The binder covers a largely hydrophobic surface of a DUF2922 domain-containing protein from Vagococcus, formed by a helix, neighbouring strands and the loops around them. The binder is a nanobody, and both chains are numbered sequentially, without an antibody numbering scheme. All structures and binding outcomes here are computational estimates, and none has been measured.

Target sequence: MYESISKKLQLIFVNGAGSSNTISPRLFREELTSPEVQSWMDRFCELGLFYSTDKQMPLYTEKKAARIVETKTTEIFNVSKDGDSPELG

Starting nanobody: QVQLVESGGGLVQAGDSLRLSCAASGLTSYDLGMGWFRQAPGREREFVASILYDGPTSYGTDSVKGRFAISRDNAKNTMYLQMNSLKPEDTAVYYCAALVFDDGYNLWSYWGQGTQVTVSS

Predicted structure:
Amino acid sequence: MYESISKKLQLIFVNGAGSSNTISPRLFREELTSPEVQSWMDRFCELGLFYSTDKQMPLYTEKKAARIVETKTTEIFNVSKDGDSPELG
Amino acid sequence: QVQLVESGGGLVQAGDSLRLSCAASGLTSYDLGMGWFRQAPGREREFVASILYDGPTSYGTDSVKGRFAISRDNAKNTMYLQMNSLKPEDTAVYYCAALVFDDGYNLWSYWGQGTQVTVSS
Repeated sequence: MYESISKKLQLIFVNGAGSSNTISPRLFREELTSPEVQSWMDRFCELGLFYSTDKQMPLYTEKKAARIVETKTTEIFNVSKDGDSPELG
Repeated sequence: QVQLVESGGGLVQAGDSLRLSCAASGLTSYDLGMGWFRQAPGREREFVASILYDGPTSYGTDSVKGRFAISRDNAKNTMYLQMNSLKPEDTAVYYCAALVFDDGYNLWSYWGQGTQVTVSS
């Protein structure tokens, strides 16, 4: 039995159609504060570089939310991985 | 210490293709993505294309749409720009840049030295 925990920061924006678009940095500091994240997201929106030509709309017009999502996975078995090691003891 | 190193520029004929590379090293982990900018003599620096680590690609103007393709090897922190059907107006110094989350005041915080692309008619 194998157990893993992962954390993912989600930076959630409103697009030009009023829907949500999310980006996630590969790594982030655990001690982020709300003002820091909000300021960064506002400045990211101000870039104005990210635009869907297919949908003719901007992708990141306004910040919506930011959150850290923690996922705990307990893998009972996986035939694609070498060596499920039994825990004896 | 972050370093971005562009390569793959050169002198080509109109209609030719080039592939630019940007190798990133020393990134300590807050980057969201990378992008290409270009600057021709006497002109302002122009956004060409970007690719986010876990998100979409974007392209600047219609002039590059359909001719250029950006890609990234996230394991190697290397970004590529495939440039097809090159035109004399694509002549410029091409710069790569890194988009960084942790720098609250600068978004494109790191820039390479640039690689020259010259397209002759």

Initially, CDR1 lies along the target's Pro25–Arg29 loop, CDR2 reaches target Phe50, Leu59 and Tyr60, and CDR3 covers the helix bearing target Trp40. Every substitution is in the nanobody, and each mutant is compared with the baseline, the best design so far.

The substitution p.Leu32Met alters a CDR1 residue resting on target Ile23, Pro25 and Trp40. The mutant is expected to be a stronger binder and becomes the baseline. Methionine keeps these partners and adds target Ser24, probably because its flexible chain follows the surface more closely.

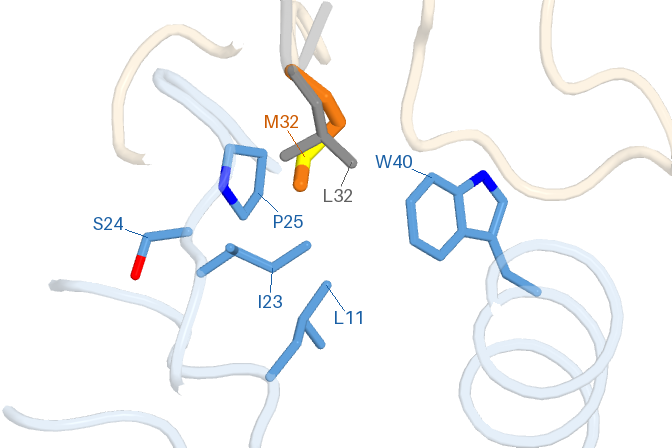
The p.Leu32Met site near target Ile23, Pro25 and Trp40, with the old side chain gray, the new one orange and target residues blue. Only one of the repeated predictions is pictured each time, with dashes for its possible hydrogen bonds; the discussion ignores those that don't recur across predictions.

In p.Tyr30Asp+p.Leu99Phe+p.Asp102Leu, the outgoing CDR1 tyrosine contacts target Leu27, Phe28 and Arg29; in CDR3, Leu99 touches target Phe44 and Asp102 grazes target Trp40. The calculation disfavors this mutant. Asp30 pairs with target Arg26 and both CDR3 replacements find hydrophobic partners, but the pose shifts, perhaps to accommodate their bulk, and Met32 leaves target Ile23 and Ser24.

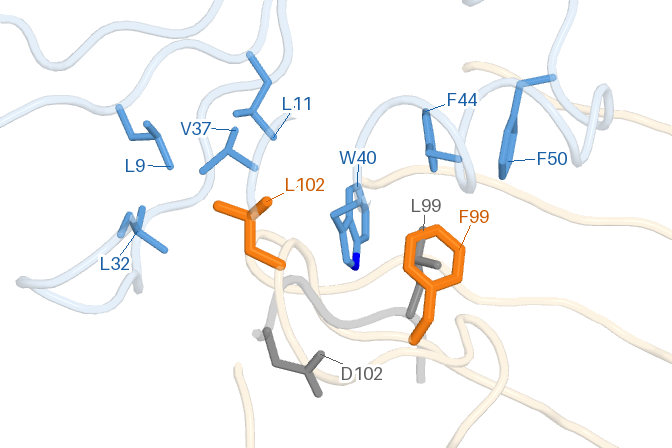
The p.Asp102Leu and p.Leu99Phe sites with target Val37, Trp40, Phe44 and Phe50.

With p.Leu99Val, the side chain against target Phe44 is shortened. Weaker binding is predicted. Valine still reaches that ring, but CDR1 contacts rearrange and Asp31 loses its backbone hydrogen bond to target Arg26, suggesting that this position influences how the nanobody sits.

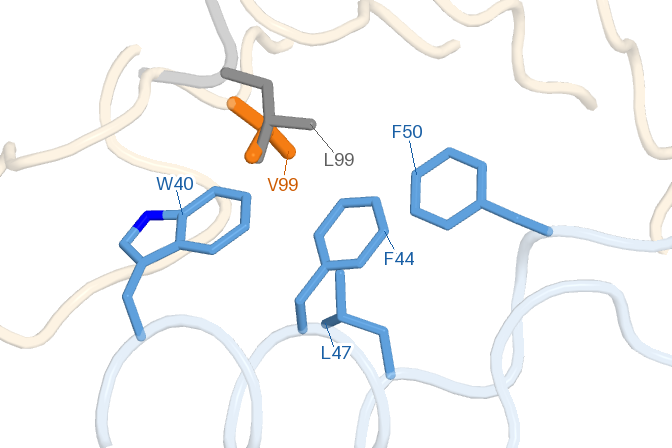
The p.Leu99Val site with target Trp40, Phe44 and Leu47.

The CDR3 substitution p.Asp103Ser removes a negative charge close to target Glu36. Predicted binding is essentially unchanged, and the baseline stays. Serine scarcely meets the glutamate, and any relief of repulsion may be offset by Gly104 losing its hydrogen bond to target Arg43.

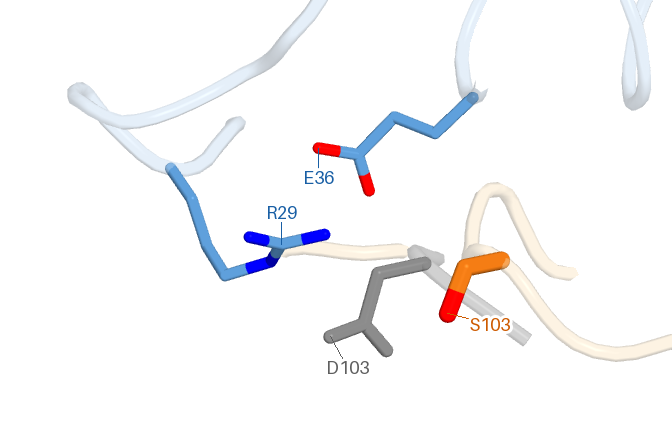
The p.Asp103Ser site with target Arg29 and Glu36.

In CDR2, p.Tyr53Asp replaces a ring lying against target Arg26. This mutant is expected to be a weaker binder. Despite its complementary charge, aspartate hardly reaches the arginine, and neighbouring Asp54 loses its salt bridge to target Lys8. The ring's contact seems to go uncompensated.

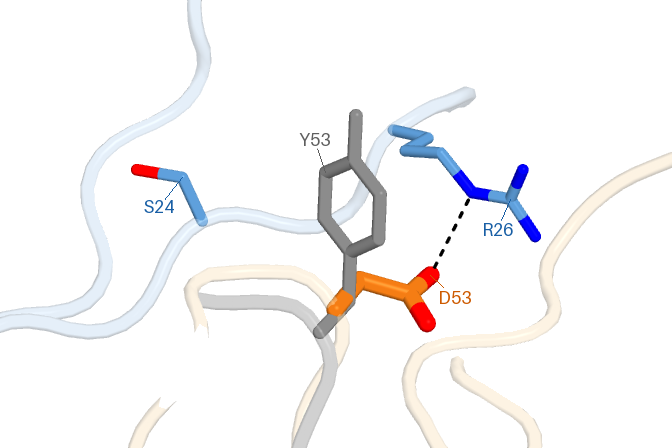
The p.Tyr53Asp site with target Ser24 and Arg26.

The pair p.Tyr30Asp+p.Asp54Asn changes the tyrosine on the target's Leu27–Arg29 stretch and the aspartate paired with target Lys8. The calculation shows no clear preference, so neither is kept. Asp30 retains the backbone hydrogen bond to target Leu27, while Asn54 only brushes target Lys8 and Ser24. The ring and salt bridge both appear dispensable.

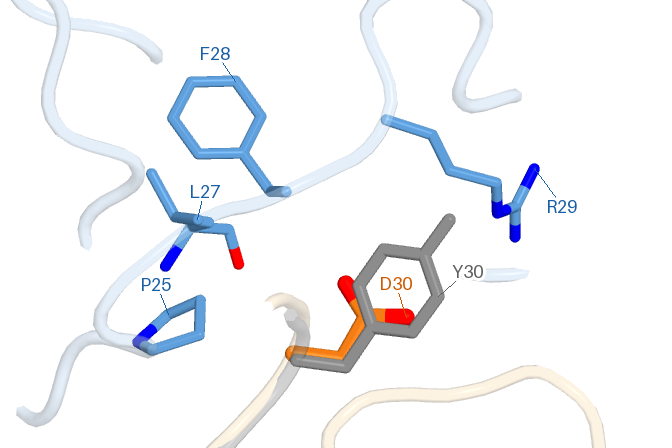
The p.Tyr30Asp site with target Leu27, Phe28 and Arg29.

The mutant p.Tyr30Asp+p.Asp102Leu combines the same tyrosine replacement with a change to the aspartate at the edge of target Trp40. It is predicted to bind more tightly, and both substitutions enter the baseline. Asp30 makes little contact, whereas Leu102 settles against target Glu36 and Trp40, where a nonpolar side chain plausibly suits better than an acid. The earlier disfavored triple differs only by Phe99, implicating that residue in its result.

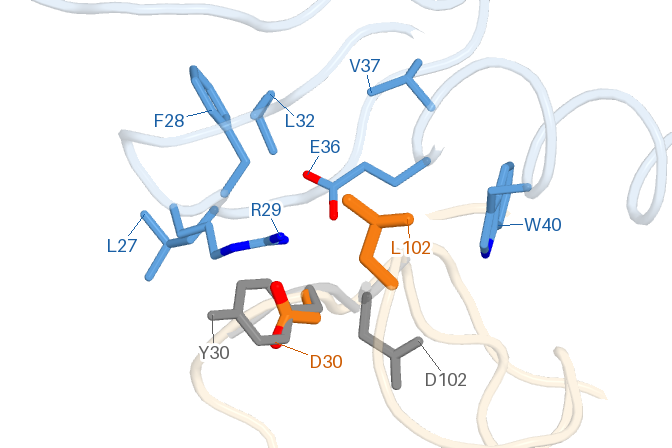
The p.Tyr30Asp and p.Asp102Leu sites with target Leu27, Phe28, Glu36 and Trp40.

In p.Pro56Ile+p.Val100Pro, the original CDR2 proline skims target Leu59 and Tyr60, and the CDR3 valine's backbone hydrogen-bonds to target Trp40. The pair is disfavored by the calculation. Ile56 remains peripheral and Pro100 preserves the bond. Asp54 loses its salt bridge to target Lys8, but the contacts offer no clear explanation.

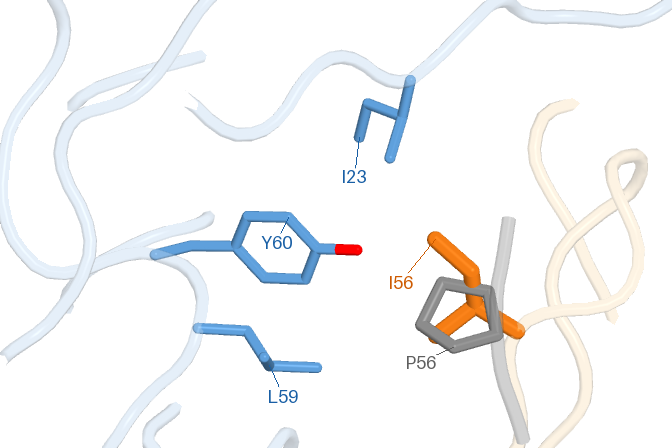
The p.Pro56Ile site with target Ile23, Leu59 and Tyr60.

The combination p.Tyr53Asn+p.Pro56Ile+p.Val100Pro repeats that pair and also replaces the tyrosine on target Arg26. A stronger binder is expected, and all three are carried forward. Asn53 lies against target Ile23 and hydrogen-bonds to the backbone of target Ser24, while Ile56 engages target Leu59. Only Asn53 distinguishes this mutant from the preceding one; its amide can donate a hydrogen bond, which may explain its advantage over aspartate.

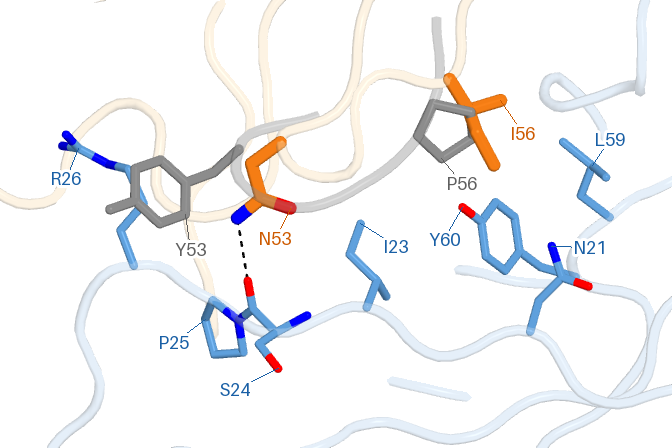
The p.Tyr53Asn and p.Pro56Ile sites with target Ile23, Ser24, Arg26 and Leu59.

For p.Asp31Gly+p.Leu102Tyr, the outgoing CDR1 aspartate touches target Pro25 and bonds to the backbone of target Arg26, while the leucine covers target Glu36 and Trp40. The mutant is predicted to bind more weakly. Gly31 keeps only the backbone bond, and Tyr102 turns to target Arg29. Either loss of packing could be responsible.

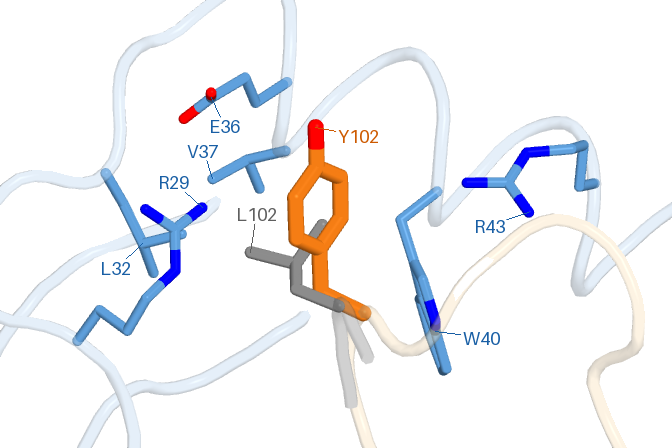
The p.Leu102Tyr site with target Arg29, Glu36 and Trp40.

In p.Ser58Ala+p.Leu107Arg, the CDR2 serine contacts target Phe50 and hydrogen-bonds to the backbone of target Tyr51; the CDR3 leucine nestles among target Trp40, Arg43, Phe44 and Leu47. A much weaker binder is expected. Ala58 loses the hydrogen bond, and Arg107 merely grazes target Leu47. A positive charge probably suits this hydrophobic patch beside an arginine poorly, although the two effects are not separated.

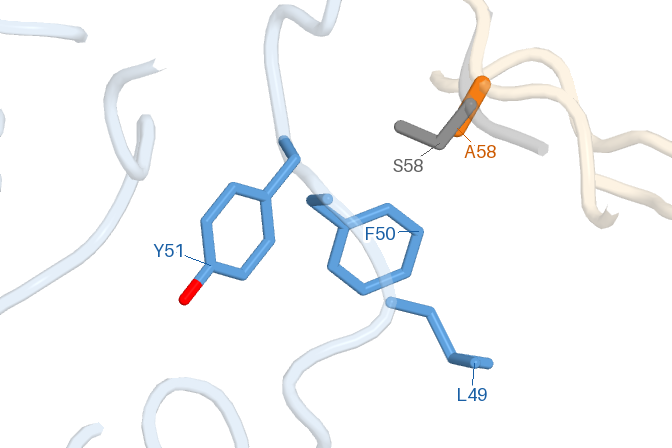
The p.Ser58Ala site with target Phe50 and Tyr51.

The pair p.Asp54Asn+p.Tyr105Asn alters an aspartate now touching target Ile23 and hydrogen-bonding to target Tyr60, and a CDR3 tyrosine whose backbone bonds to target Arg43. The calculation favors this mutant, which becomes the baseline. Both asparagines preserve those interactions, so the contacts do not explain the gain, and neither can be credited alone.

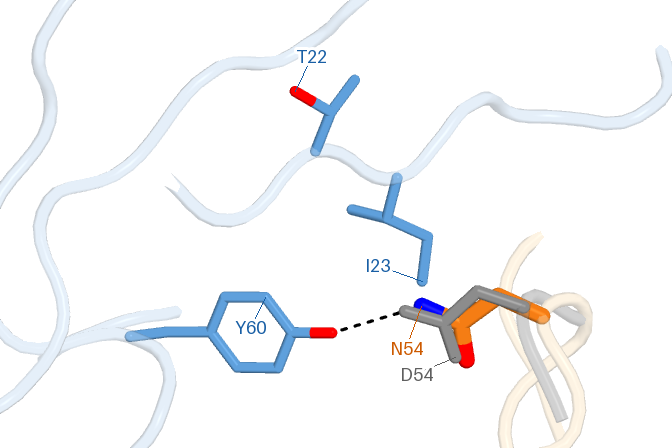
The p.Asp54Asn site with target Ile23 and Tyr60.

With p.Gly33Ala+p.Leu99Phe, a CDR1 glycine lacking steady contact changes alongside the leucine now resting on target Trp40. Predicted binding stays about level, and the baseline is retained. Ala33 brushes target Leu47, and Phe99 spreads over target Trp40, Arg43, Phe44 and Leu47. These gains may be cancelled as Leu107 leaves target Trp40 and Asp31 loses its backbone bond to target Arg26.

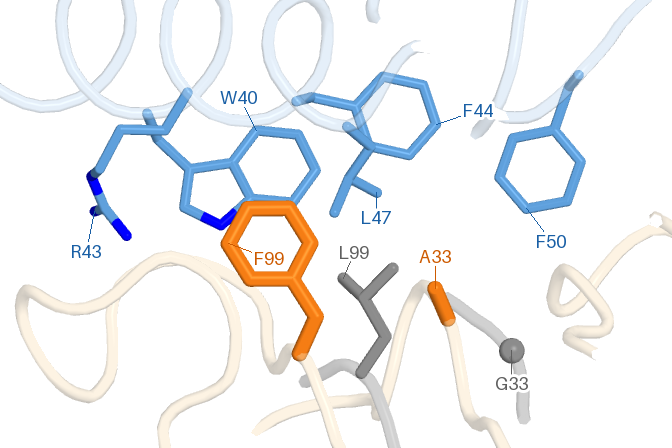
The p.Leu99Phe and p.Gly33Ala sites with target Trp40, Phe44 and Leu47.

The mutant p.Asp31Ala+p.Asn53Gln changes the aspartate spanning target Pro25–Leu27 and the asparagine anchored at target Ile23 and Ser24. It is predicted to bind more weakly. Ala31 has no persistent partner, and Gln53 moves to target Arg26, perhaps being too long for the original backbone bond. Both changes loosen the hold on this stretch.

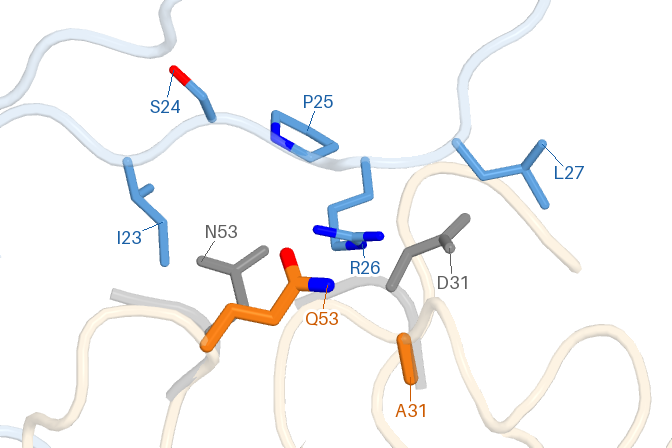
The p.Asn53Gln and p.Asp31Ala sites with target Ile23 through Leu27.

In p.Gly33Ala+p.Leu99Phe+p.Asn105Tyr, the changes to the contact-free glycine and the leucine on target Trp40 recur, joined by reversion of the residue bonded to target Arg43. The calculation strongly disfavors this mutant, and no reliable binding arrangement emerges. Tyr105 alone separates it from the neutral pair, yet earlier baselines tolerated tyrosine here, so the penalty seems to depend on context.

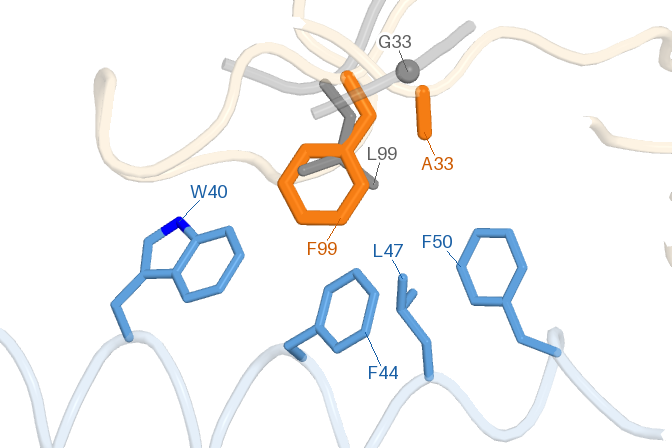
The p.Leu99Phe and p.Gly33Ala sites with target Trp40, Phe44, Leu47 and Phe50.

The pair p.Asn53Lys+p.Asn106Tyr replaces the asparagine at target Ile23 and Ser24 and a CDR3 asparagine barely reaching target Arg43. Far weaker binding is predicted. The complex cannot be modelled with confidence, leaving the cause uncertain, though lysine could sacrifice the backbone bond while bringing positive charge near target Arg26.

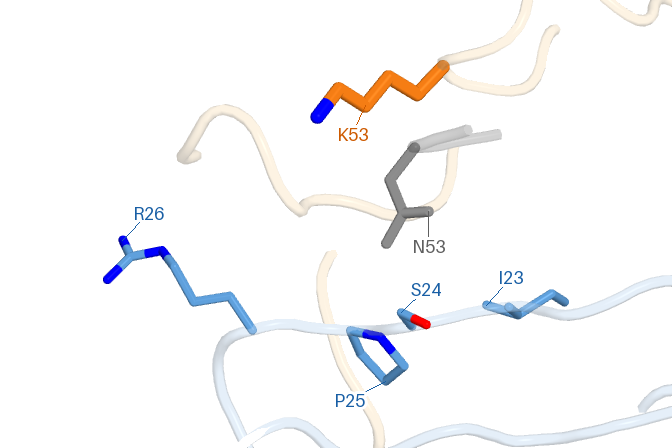
The p.Asn53Lys site with target Ile23, Ser24 and Arg26.

On its own, p.Leu99Phe enlarges the side chain on target Trp40. This mutant is expected to be a much weaker binder. The ring reaches target Trp40, Phe44 and Phe50, but CDR1 rearranges and Asp31 again loses its backbone bond to target Arg26. The bulk may disturb the fit in a way that Ala33 offset earlier.

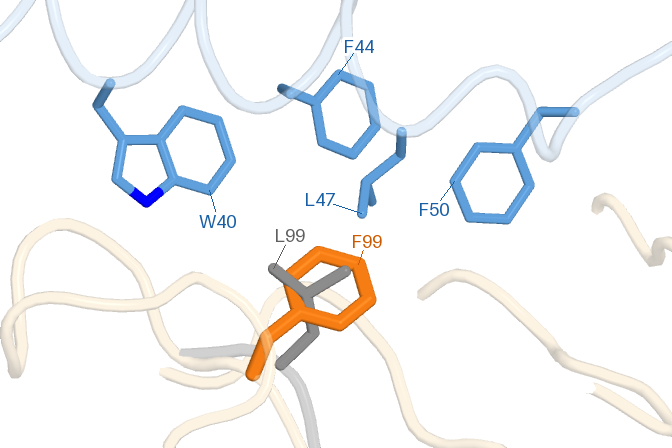
The p.Leu99Phe site with target Trp40, Phe44 and Phe50.

The best design overall carries p.Tyr30Asp+p.Leu32Met+p.Tyr53Asn+p.Asp54Asn+p.Pro56Ile+p.Val100Pro+p.Asp102Leu+p.Tyr105Asn. It is predicted to bind far more tightly than the starting nanobody, with a confidently modelled interface in which Asp30 forms a salt bridge with target Arg26.

Final nanobody: QVQLVESGGGLVQAGDSLRLSCAASGLTSDDMGMGWFRQAPGREREFVASILNNGITSYGTDSVKGRFAISRDNAKNTMYLQMNSLKPEDTAVYYCAALPFLDGNNLWSYWGQGTQVTVSS

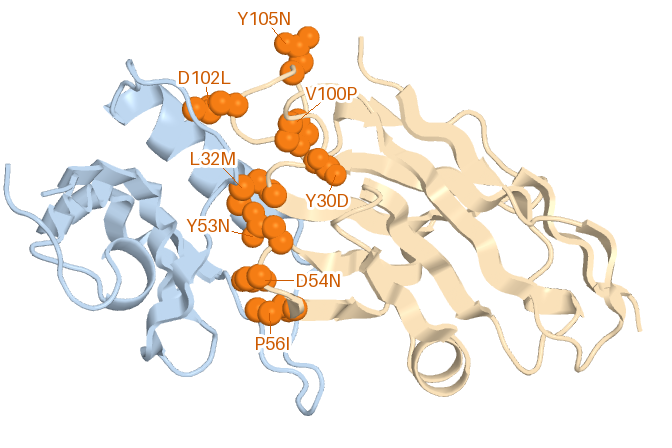
The final complex, with the target pale blue, the nanobody pale orange and side chains differing from the start as orange spheres.

The predictions favor hydrophobic side chains of suitable size around target Trp40: methionine at nanobody position 32 and leucines at 99, 102 and 107, alongside the unchanged Phe101. Along the target's Ile23–Leu27 stretch they favor short polar residues that bond to its backbone, namely nanobody Asn53 through its side chain and Asp31 through its main chain. Nanobody Leu52, Asn54 and Ile56 complete the interface around target Phe50, Leu59 and Tyr60, while Phe47 and Trp108 cover target Leu49.

The calculations argue against valine or an unaccompanied phenylalanine at nanobody position 99, and against aspartate at 53. With less certainty, because these changes come only in combinations, they also discourage trimming Asp31, lengthening Asn53, or introducing Tyr102 or Arg107. Added contact area or complementary charge alone does not ensure tighter predicted binding; this surface appears to favor close hydrophobic fit that leaves the backbone hydrogen bonds in place.